Designing a small binder for a Leptospiraceae acetyltransferase

A lysine projects from a helix of the target, a GNAT family acetyltransferase from Leptospiraceae, offering both a charged tip and a hydrocarbon stem. Facing it is a helical minibinder of 90 residues. All structures and binding effects described here are computed predictions, not measurements.

Target sequence: MIRDLNESDRNQTIELVNQFYRKVNELELDGLFRIRPRAATKFTDIYFKLIGTGKVYMRGFFEEAELVSLLIGRVEEKPHLEEERSLFIDLAVTKLGKKKKGYMSSLLEDVDLWCKEKCIPAIELRAILQNEEAVKFWDKSSFERFYIRYRKRVL

Starting binder: HKTLAEQIKERLDENDNKSSAYIDFMISVFFEFDGNEDVENLALDVLRALFSDDYEKALEILNELKAIIEASSQSEEIIEYVEMLIDQLR

Folding the sequences together gives this model.
Amino acid sequence: MIRDLNESDRNQTIELVNQFYRKVNELELDGLFRIRPRAATKFTDIYFKLIGTGKVYMRGFFEEAELVSLLIGRVEEKPHLEEERSLFIDLAVTKLGKKKKGYMSSLLEDVDLWCKEKCIPAIELRAILQNEEAVKFWDKSSFERFYIRYRKRVL
Amino acid sequence: HKTLAEQIKERLDENDNKSSAYIDFMISVFFEFDGNEDVENLALDVLRALFSDDYEKALEILNELKAIIEASSQSEEIIEYVEMLIDQLR
Repeated sequence: MIRDLNESDRNQTIELVNQFYRKVNELELDGLFRIRPRAATKFTDIYFKLIGTGKVYMRGFFEEAELVSLLIGRVEEKPHLEEERSLFIDLAVTKLGKKKKGYMSSLLEDVDLWCKEKCIPAIELRAILQNEEAVKFWDKSSFERFYIRYRKRVL
Repeated sequence: HKTLAEQIKERLDENDNKSSAYIDFMISVFFEFDGNEDVENLALDVLRALFSDDYEKALEILNELKAIIEASSQSEEIIEYVEMLIDQLR
């Protein structure tokens, strides 16, 4: 069952955000990708503060009381563009051992409806190239690569 | 050469999504003051006000936040950023 997160879901949310951050850290990239120990708690604190503003998407797929897949994003407004609004997905994660059961696909259908109801024409995200599993997932989805961010280290 | 405030102003100008720039700055304040409950709570309150388009409330809280940061002898750069946001919300 897909539903909005509430305060009782805070600890399970932190656990899944930590799972995602551990995956990023396991890539052993440089310090520009090295996630600090309390980052998942801080990320969750920020988004839970924004519940009810109408500008965040915070839903999970639940099996009974168990949060098995999580999708979190925020509305971005770009006044210089003709289509000013998009939803930026900050986090998409499915609990280890629960992958390939269609939970995230269901959440992606739900967020499409959420955006349509709010007249938000596009959903955007970024994937770390070295996270091959994530890249493959998004490449097989209805998302398309549309932007490249280049980085040059100077120290 | 550019001060940190000038760099932030340029990012605000480059980022045509005004709310995103405010959000990024308040997130960085929230992370910088990890463990300072008063600063953390005020930073979250500013974020909520901004996401609610309640700029009067955001300004009110930013003034309170500035006072607390000044009293704690924090980096002048952070105070300058808070002052910049206050000026933009007036």

Each round makes substitutions in the current lead, the best binder so far, beginning with this one.

Round 1. What follows from changing isoleucine 27 to serine in the binder's second helix?

Prediction: Predicted binding is essentially unchanged, and the lead stays. Isoleucine rests against the target's Ile46, which the small, polar serine only grazes. New hydrogen bonds from binder Asn17 and Ser20 to target Glu76 may offset the loss.

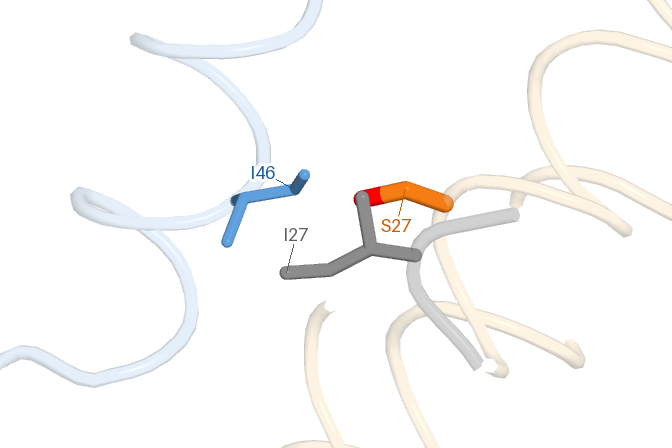
Isoleucine 27 to serine beside target Ile46, with the old side chain gray, the new one orange and target residues blue. Throughout, dashed lines are the polar contacts of just the one model drawn; a bond that most other predictions lack is treated as absent in the text.

Round 2. How does the binder fare with phenylalanine 31 to leucine in the second helix and aspartate 45 to proline in the third?

Prediction: The modelled interface deteriorates, so neither is kept. Leucine gives up the ring's packing against target Ala39 and Lys42 and merely brushes Arg36. Proline touches target Lys49 but cannot replace the salt bridge to it, and may strain the helix. Either substitution could be responsible.

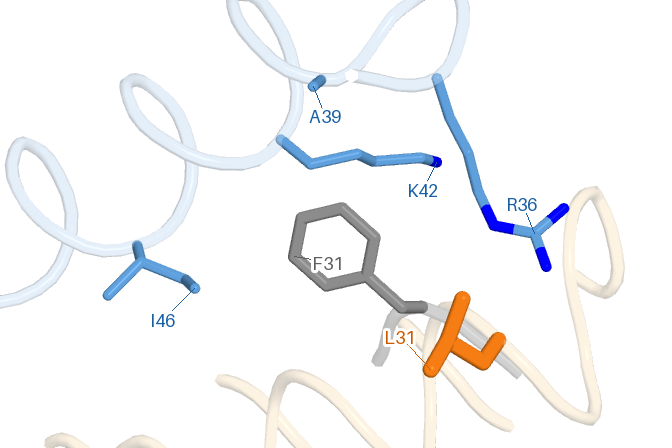
Phenylalanine 31 to leucine, with target Arg36, Ala39, Lys42 and Ile46.

Round 3. What about lysine 18 to tyrosine with phenylalanine 31 to methionine, both in the second helix?

Prediction: Predicted binding is weaker, and both are dropped. Position 18 loses a faint contact with target Glu77, while methionine lies against target Arg36 instead of Ala39 and Lys42. A flat ring may suit that surface better than a flexible chain, though this round does not isolate the effect.

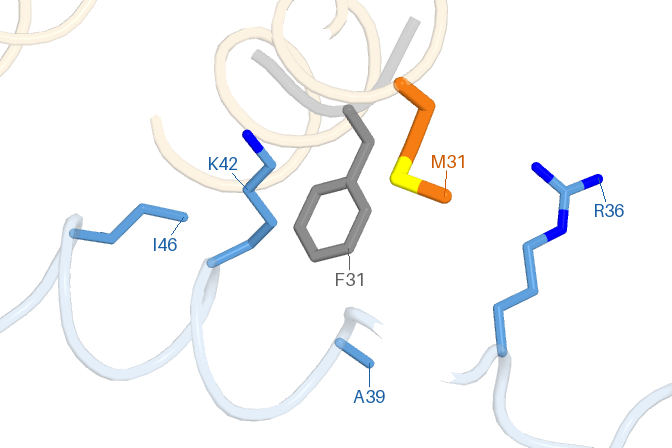
Phenylalanine 31 to methionine, with target Arg36, Ala39, Lys42 and Ile46.

Round 4. What is the effect of aspartate 53 to isoleucine, in a binder loop?

Prediction: It is predicted to be severely damaging and is discarded. The aspartate forms a salt bridge with target Lys55, and the variant has no reliable placement on the target. A hydrocarbon side chain probably leaves that positive charge without a partner.

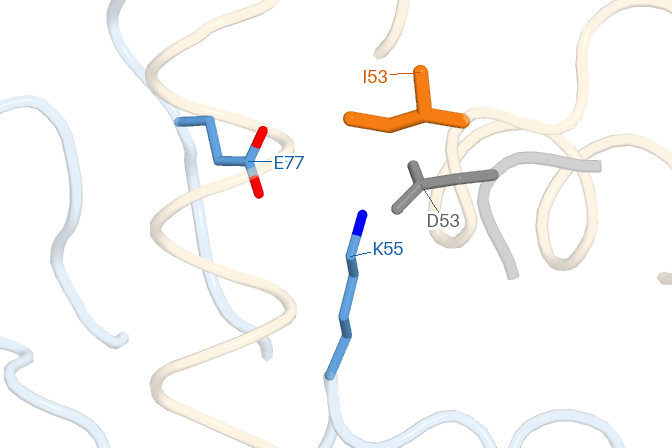
Aspartate 53 to isoleucine, overlaid on the lead's pose near target Lys55 and Glu77.

Round 5. What does glutamate 40 to arginine do in the third helix?

Prediction: Predicted binding is greatly reduced, so the glutamate stays. It pairs with target Lys42, whereas arginine would bring like charges together. Repulsion is a plausible cause, although no dependable bound structure emerges to show it.

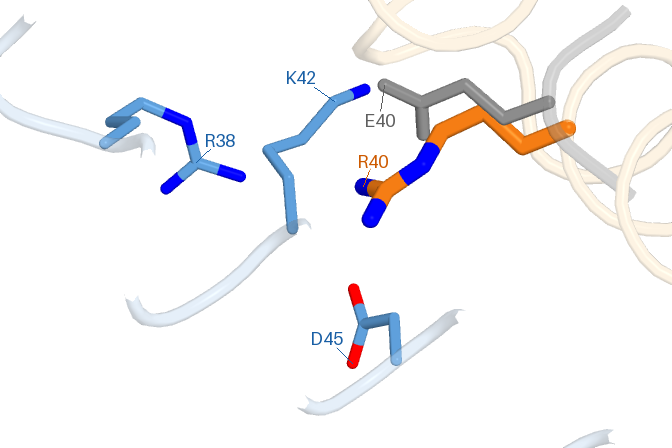
Glutamate 40 to arginine, overlaid on the lead's pose near target Arg38, Lys42 and Asp45.

Round 6. What happens with aspartate 16 to glutamate in a loop, phenylalanine 31 to tyrosine, and glutamine 88 to arginine in the last helix?

Prediction: The set is predicted to be tolerated, without displacing the lead. Glutamate still touches target His80 but loses the hydrogen bond to it. Tyrosine keeps a ring against target Lys42, perhaps enough to compensate for leaving Ala39. Position 88 makes no lasting contact in either form.

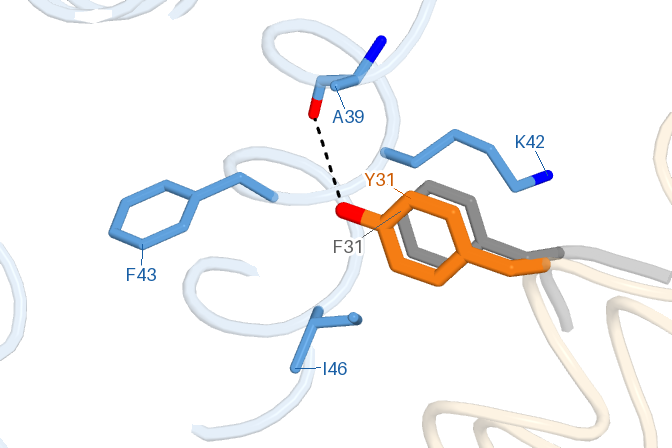
Phenylalanine 31 to tyrosine, with target Ala39, Lys42, Phe43 and Ile46.

Round 7. How do asparagine 17 to lysine, in a loop, and serine 52 to asparagine, in the third helix, affect the design?

Prediction: It is predicted to bind far more weakly, and neither is retained. Binder Asn17 lies against target Glu76 and Glu77, hydrogen bonding to the latter's backbone, while binder Ser52 skims target Thr53. Lysine might seem suited to acidic neighbours, but may be too long for that backbone bond. The variant's placement is uncertain, and the cause remains open.

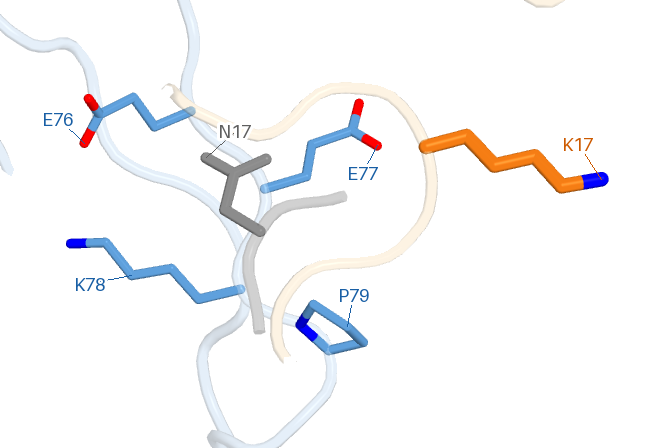
Asparagine 17 to lysine, overlaid on the lead's pose near target Glu76, Glu77, Lys78 and Pro79.

Round 8. What comes of phenylalanine 51 to aspartate in the third helix?

Prediction: The modelled interface deteriorates sharply, and the lead stands. The ring covers target Leu50, Thr53 and Lys55, and without it no convincing complex forms. Aspartate is short and costly to bury, so it probably cannot supply that packing.

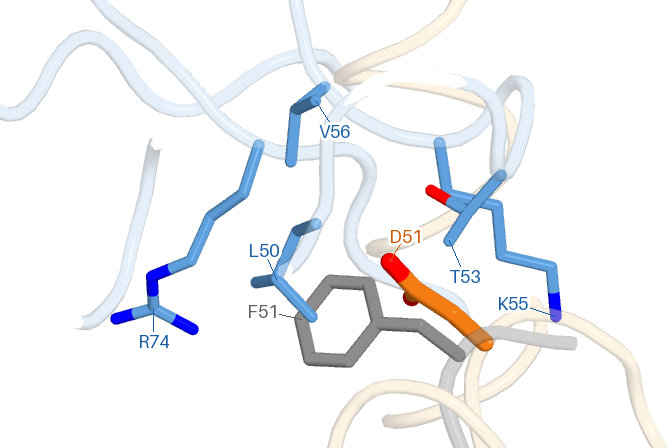
Phenylalanine 51 to aspartate, overlaid on the lead's pose near target Leu50, Thr53 and Lys55.

Round 9. What if aspartate 16 to glutamate accompanies phenylalanine 30 to methionine, in the second helix?

Prediction: Predicted binding is improved, and both enter the current lead. Methionine keeps the packing against target Lys42 and Ile46, though contact with target Asp45 and a backbone hydrogen bond to Lys42 disappear. Binder Glu16 again touches target His80 without a hydrogen bond. Elsewhere, binder Ser19 hydrogen bonds to target Arg74, and binder Ile23 and Ile27 gain packing against target Ile46 and Lys42 respectively, while binder Phe51 leaves target Lys55. Flexible methionine may let the helix settle, but the result belongs to the pair.

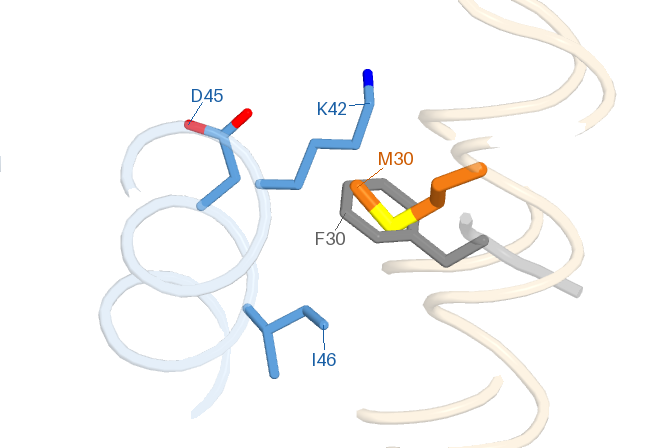
Phenylalanine 30 to methionine, with target Lys42, Asp45 and Ile46.

Round 10. What results from histidine 1 to serine at the chain's start, lysine 18 to proline and isoleucine 27 to serine?

Prediction: The combination is predicted to be advantageous and is carried forward. Position 1 stays out of steady contact, position 18 still grazes target Glu77, and serine 27 gives up packing against target Lys42 and Ile46. Binder Ile23 now meets target Arg74, which loses its hydrogen bond to binder Ser19. These contacts do not explain the gain, though proline might steady the start of the second helix.

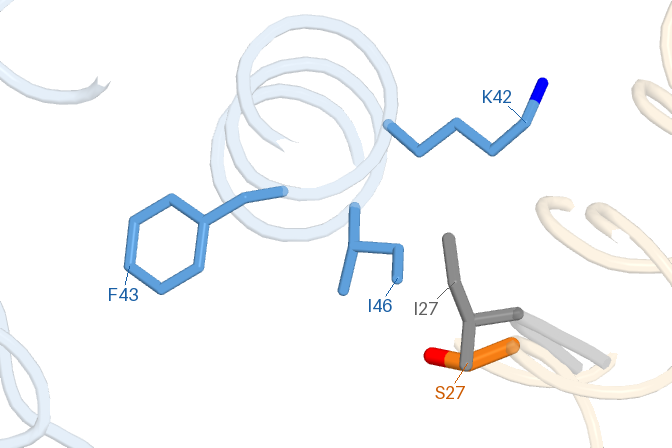
Isoleucine 27 to serine, with target Lys42, Phe43 and Ile46.

Round 11. How does phenylalanine 25 to glycine, in the second helix, turn out?

Prediction: The variant is predicted to bind more tightly and becomes the current lead. Neither residue has a lasting contact with the target. Binder Asn15 gains packing against target Pro79, and binder Ile23 leaves target Arg74. The effect appears indirect, with no clear explanation in the contacts.

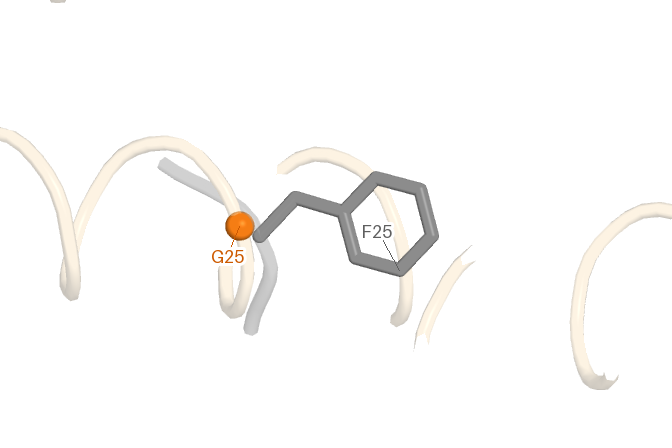
Phenylalanine 25 to glycine, with no target residue near enough to draw.

Round 12. What follows from aspartate 34 to tyrosine in a loop, plus leucine 47 to tyrosine and arginine 48 to tyrosine in the third helix?

Prediction: Predicted binding is much weaker, and all are rejected. Binder Asp34 forms salt bridges with target Arg38 and Lys42, binder Leu47 sits against target Ile46, and binder Arg48 hydrogen bonds to the backbone of target Lys49 and Ile51. The variant cannot be placed reliably. Lost charges and added bulk could both contribute.

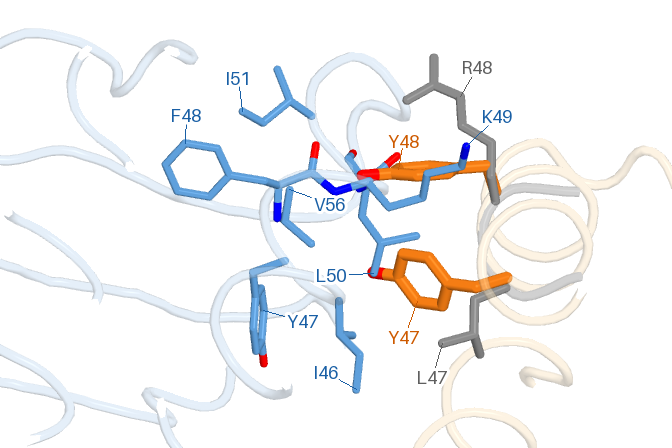
Arginine 48 to tyrosine and leucine 47 to tyrosine, overlaid on the lead's pose near target Ile46, Lys49, Leu50 and Ile51.

Round 13. What about asparagine 15 to glutamine in a loop, with serine 20 to tyrosine and phenylalanine 31 to tyrosine in the second helix?

Prediction: Predicted binding is reduced, leaving the lead in place. Glutamine loses target Pro79, although tyrosine 20 packs against target Arg74, which serine hardly reaches. Tyrosine 31 retains target Arg36 and Lys42 but loses Ala39. Its tolerance in round 6 tentatively points to the other substitutions.

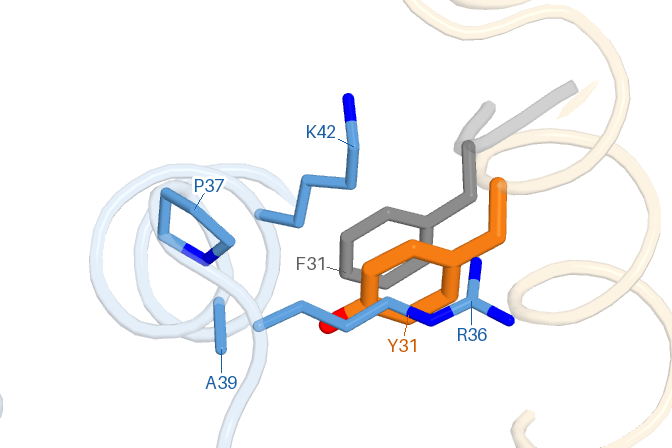
Phenylalanine 31 to tyrosine, with target Arg36, Pro37, Ala39 and Lys42.

Round 14. What does leucine 42 to phenylalanine do in the binder's third helix?

Prediction: Predicted binding is about the same, and leucine stays. Neither side chain steadily engages the target, which probably explains the indifference.

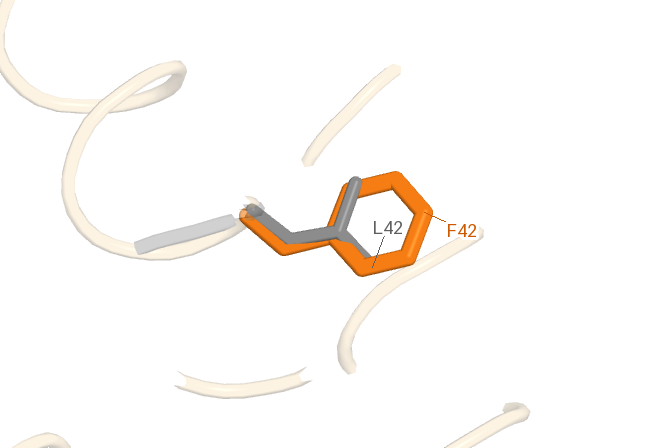
Leucine 42 to phenylalanine, with no target residue near enough to draw.

Round 15. How does the design respond to asparagine 15 to valine with arginine 48 to glutamine?

Prediction: The pair is predicted to be damaging and is set aside. Valine loses target Pro79. Glutamine keeps the packing and backbone hydrogen bond at target Lys49 but, perhaps because it is shorter, misses Ile51 and Thr53. Either loss may outweigh a new hydrogen bond from binder Ser20 to target Glu76.

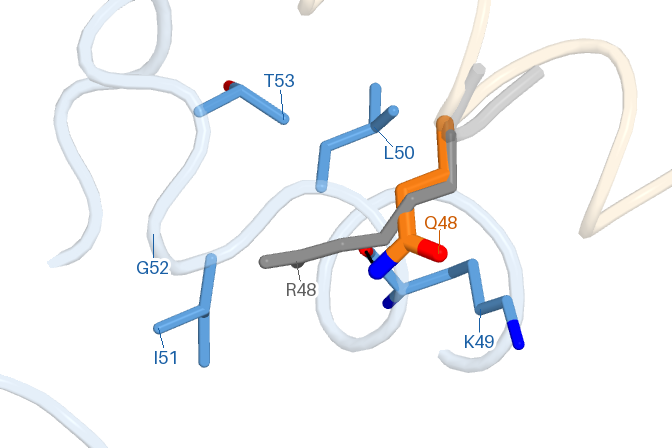
Arginine 48 to glutamine, with target Lys49, Ile51 and Thr53.

The best design comes from round 11 and is predicted to bind far more tightly than the start. It carries histidine 1 to serine, aspartate 16 to glutamate, lysine 18 to proline, phenylalanine 25 to glycine, isoleucine 27 to serine and phenylalanine 30 to methionine.

Final binder: SKTLAEQIKERLDENENPSSAYIDGMSSVMFEFDGNEDVENLALDVLRALFSDDYEKALEILNELKAIIEASSQSEEIIEYVEMLIDQLR

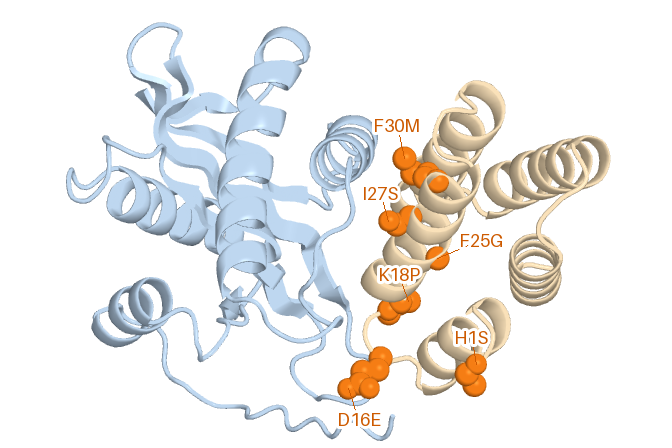
The final complex, with the target pale blue, the binder pale orange and side chains that differ from the start as orange spheres.

The predictions favor acidic side chains facing this target's positive charges. The clearest cases are binder Glu40 at target Lys42 and binder Asp53 at target Lys55. Combined substitutions also suggest keeping binder Asp34 at target Arg38 and Lys42, and binder Asp45 at target Lys49.

Among those charges, the predictions favor nonpolar packing: binder Phe51 over target Leu50, binder Ile23, Met30 and Leu47 around target Ile46, and probably an aromatic ring at position 31. Less certainly, they favor a long hydrogen bond donor at binder position 48, and asparagines at 15 and 17 beside target Pro79 and Glu76. They argue against removing or reversing the paired acidic charges, replacing binder Phe51 with a small charged residue and, tentatively, putting proline or extra bulk on the third helix's binding face.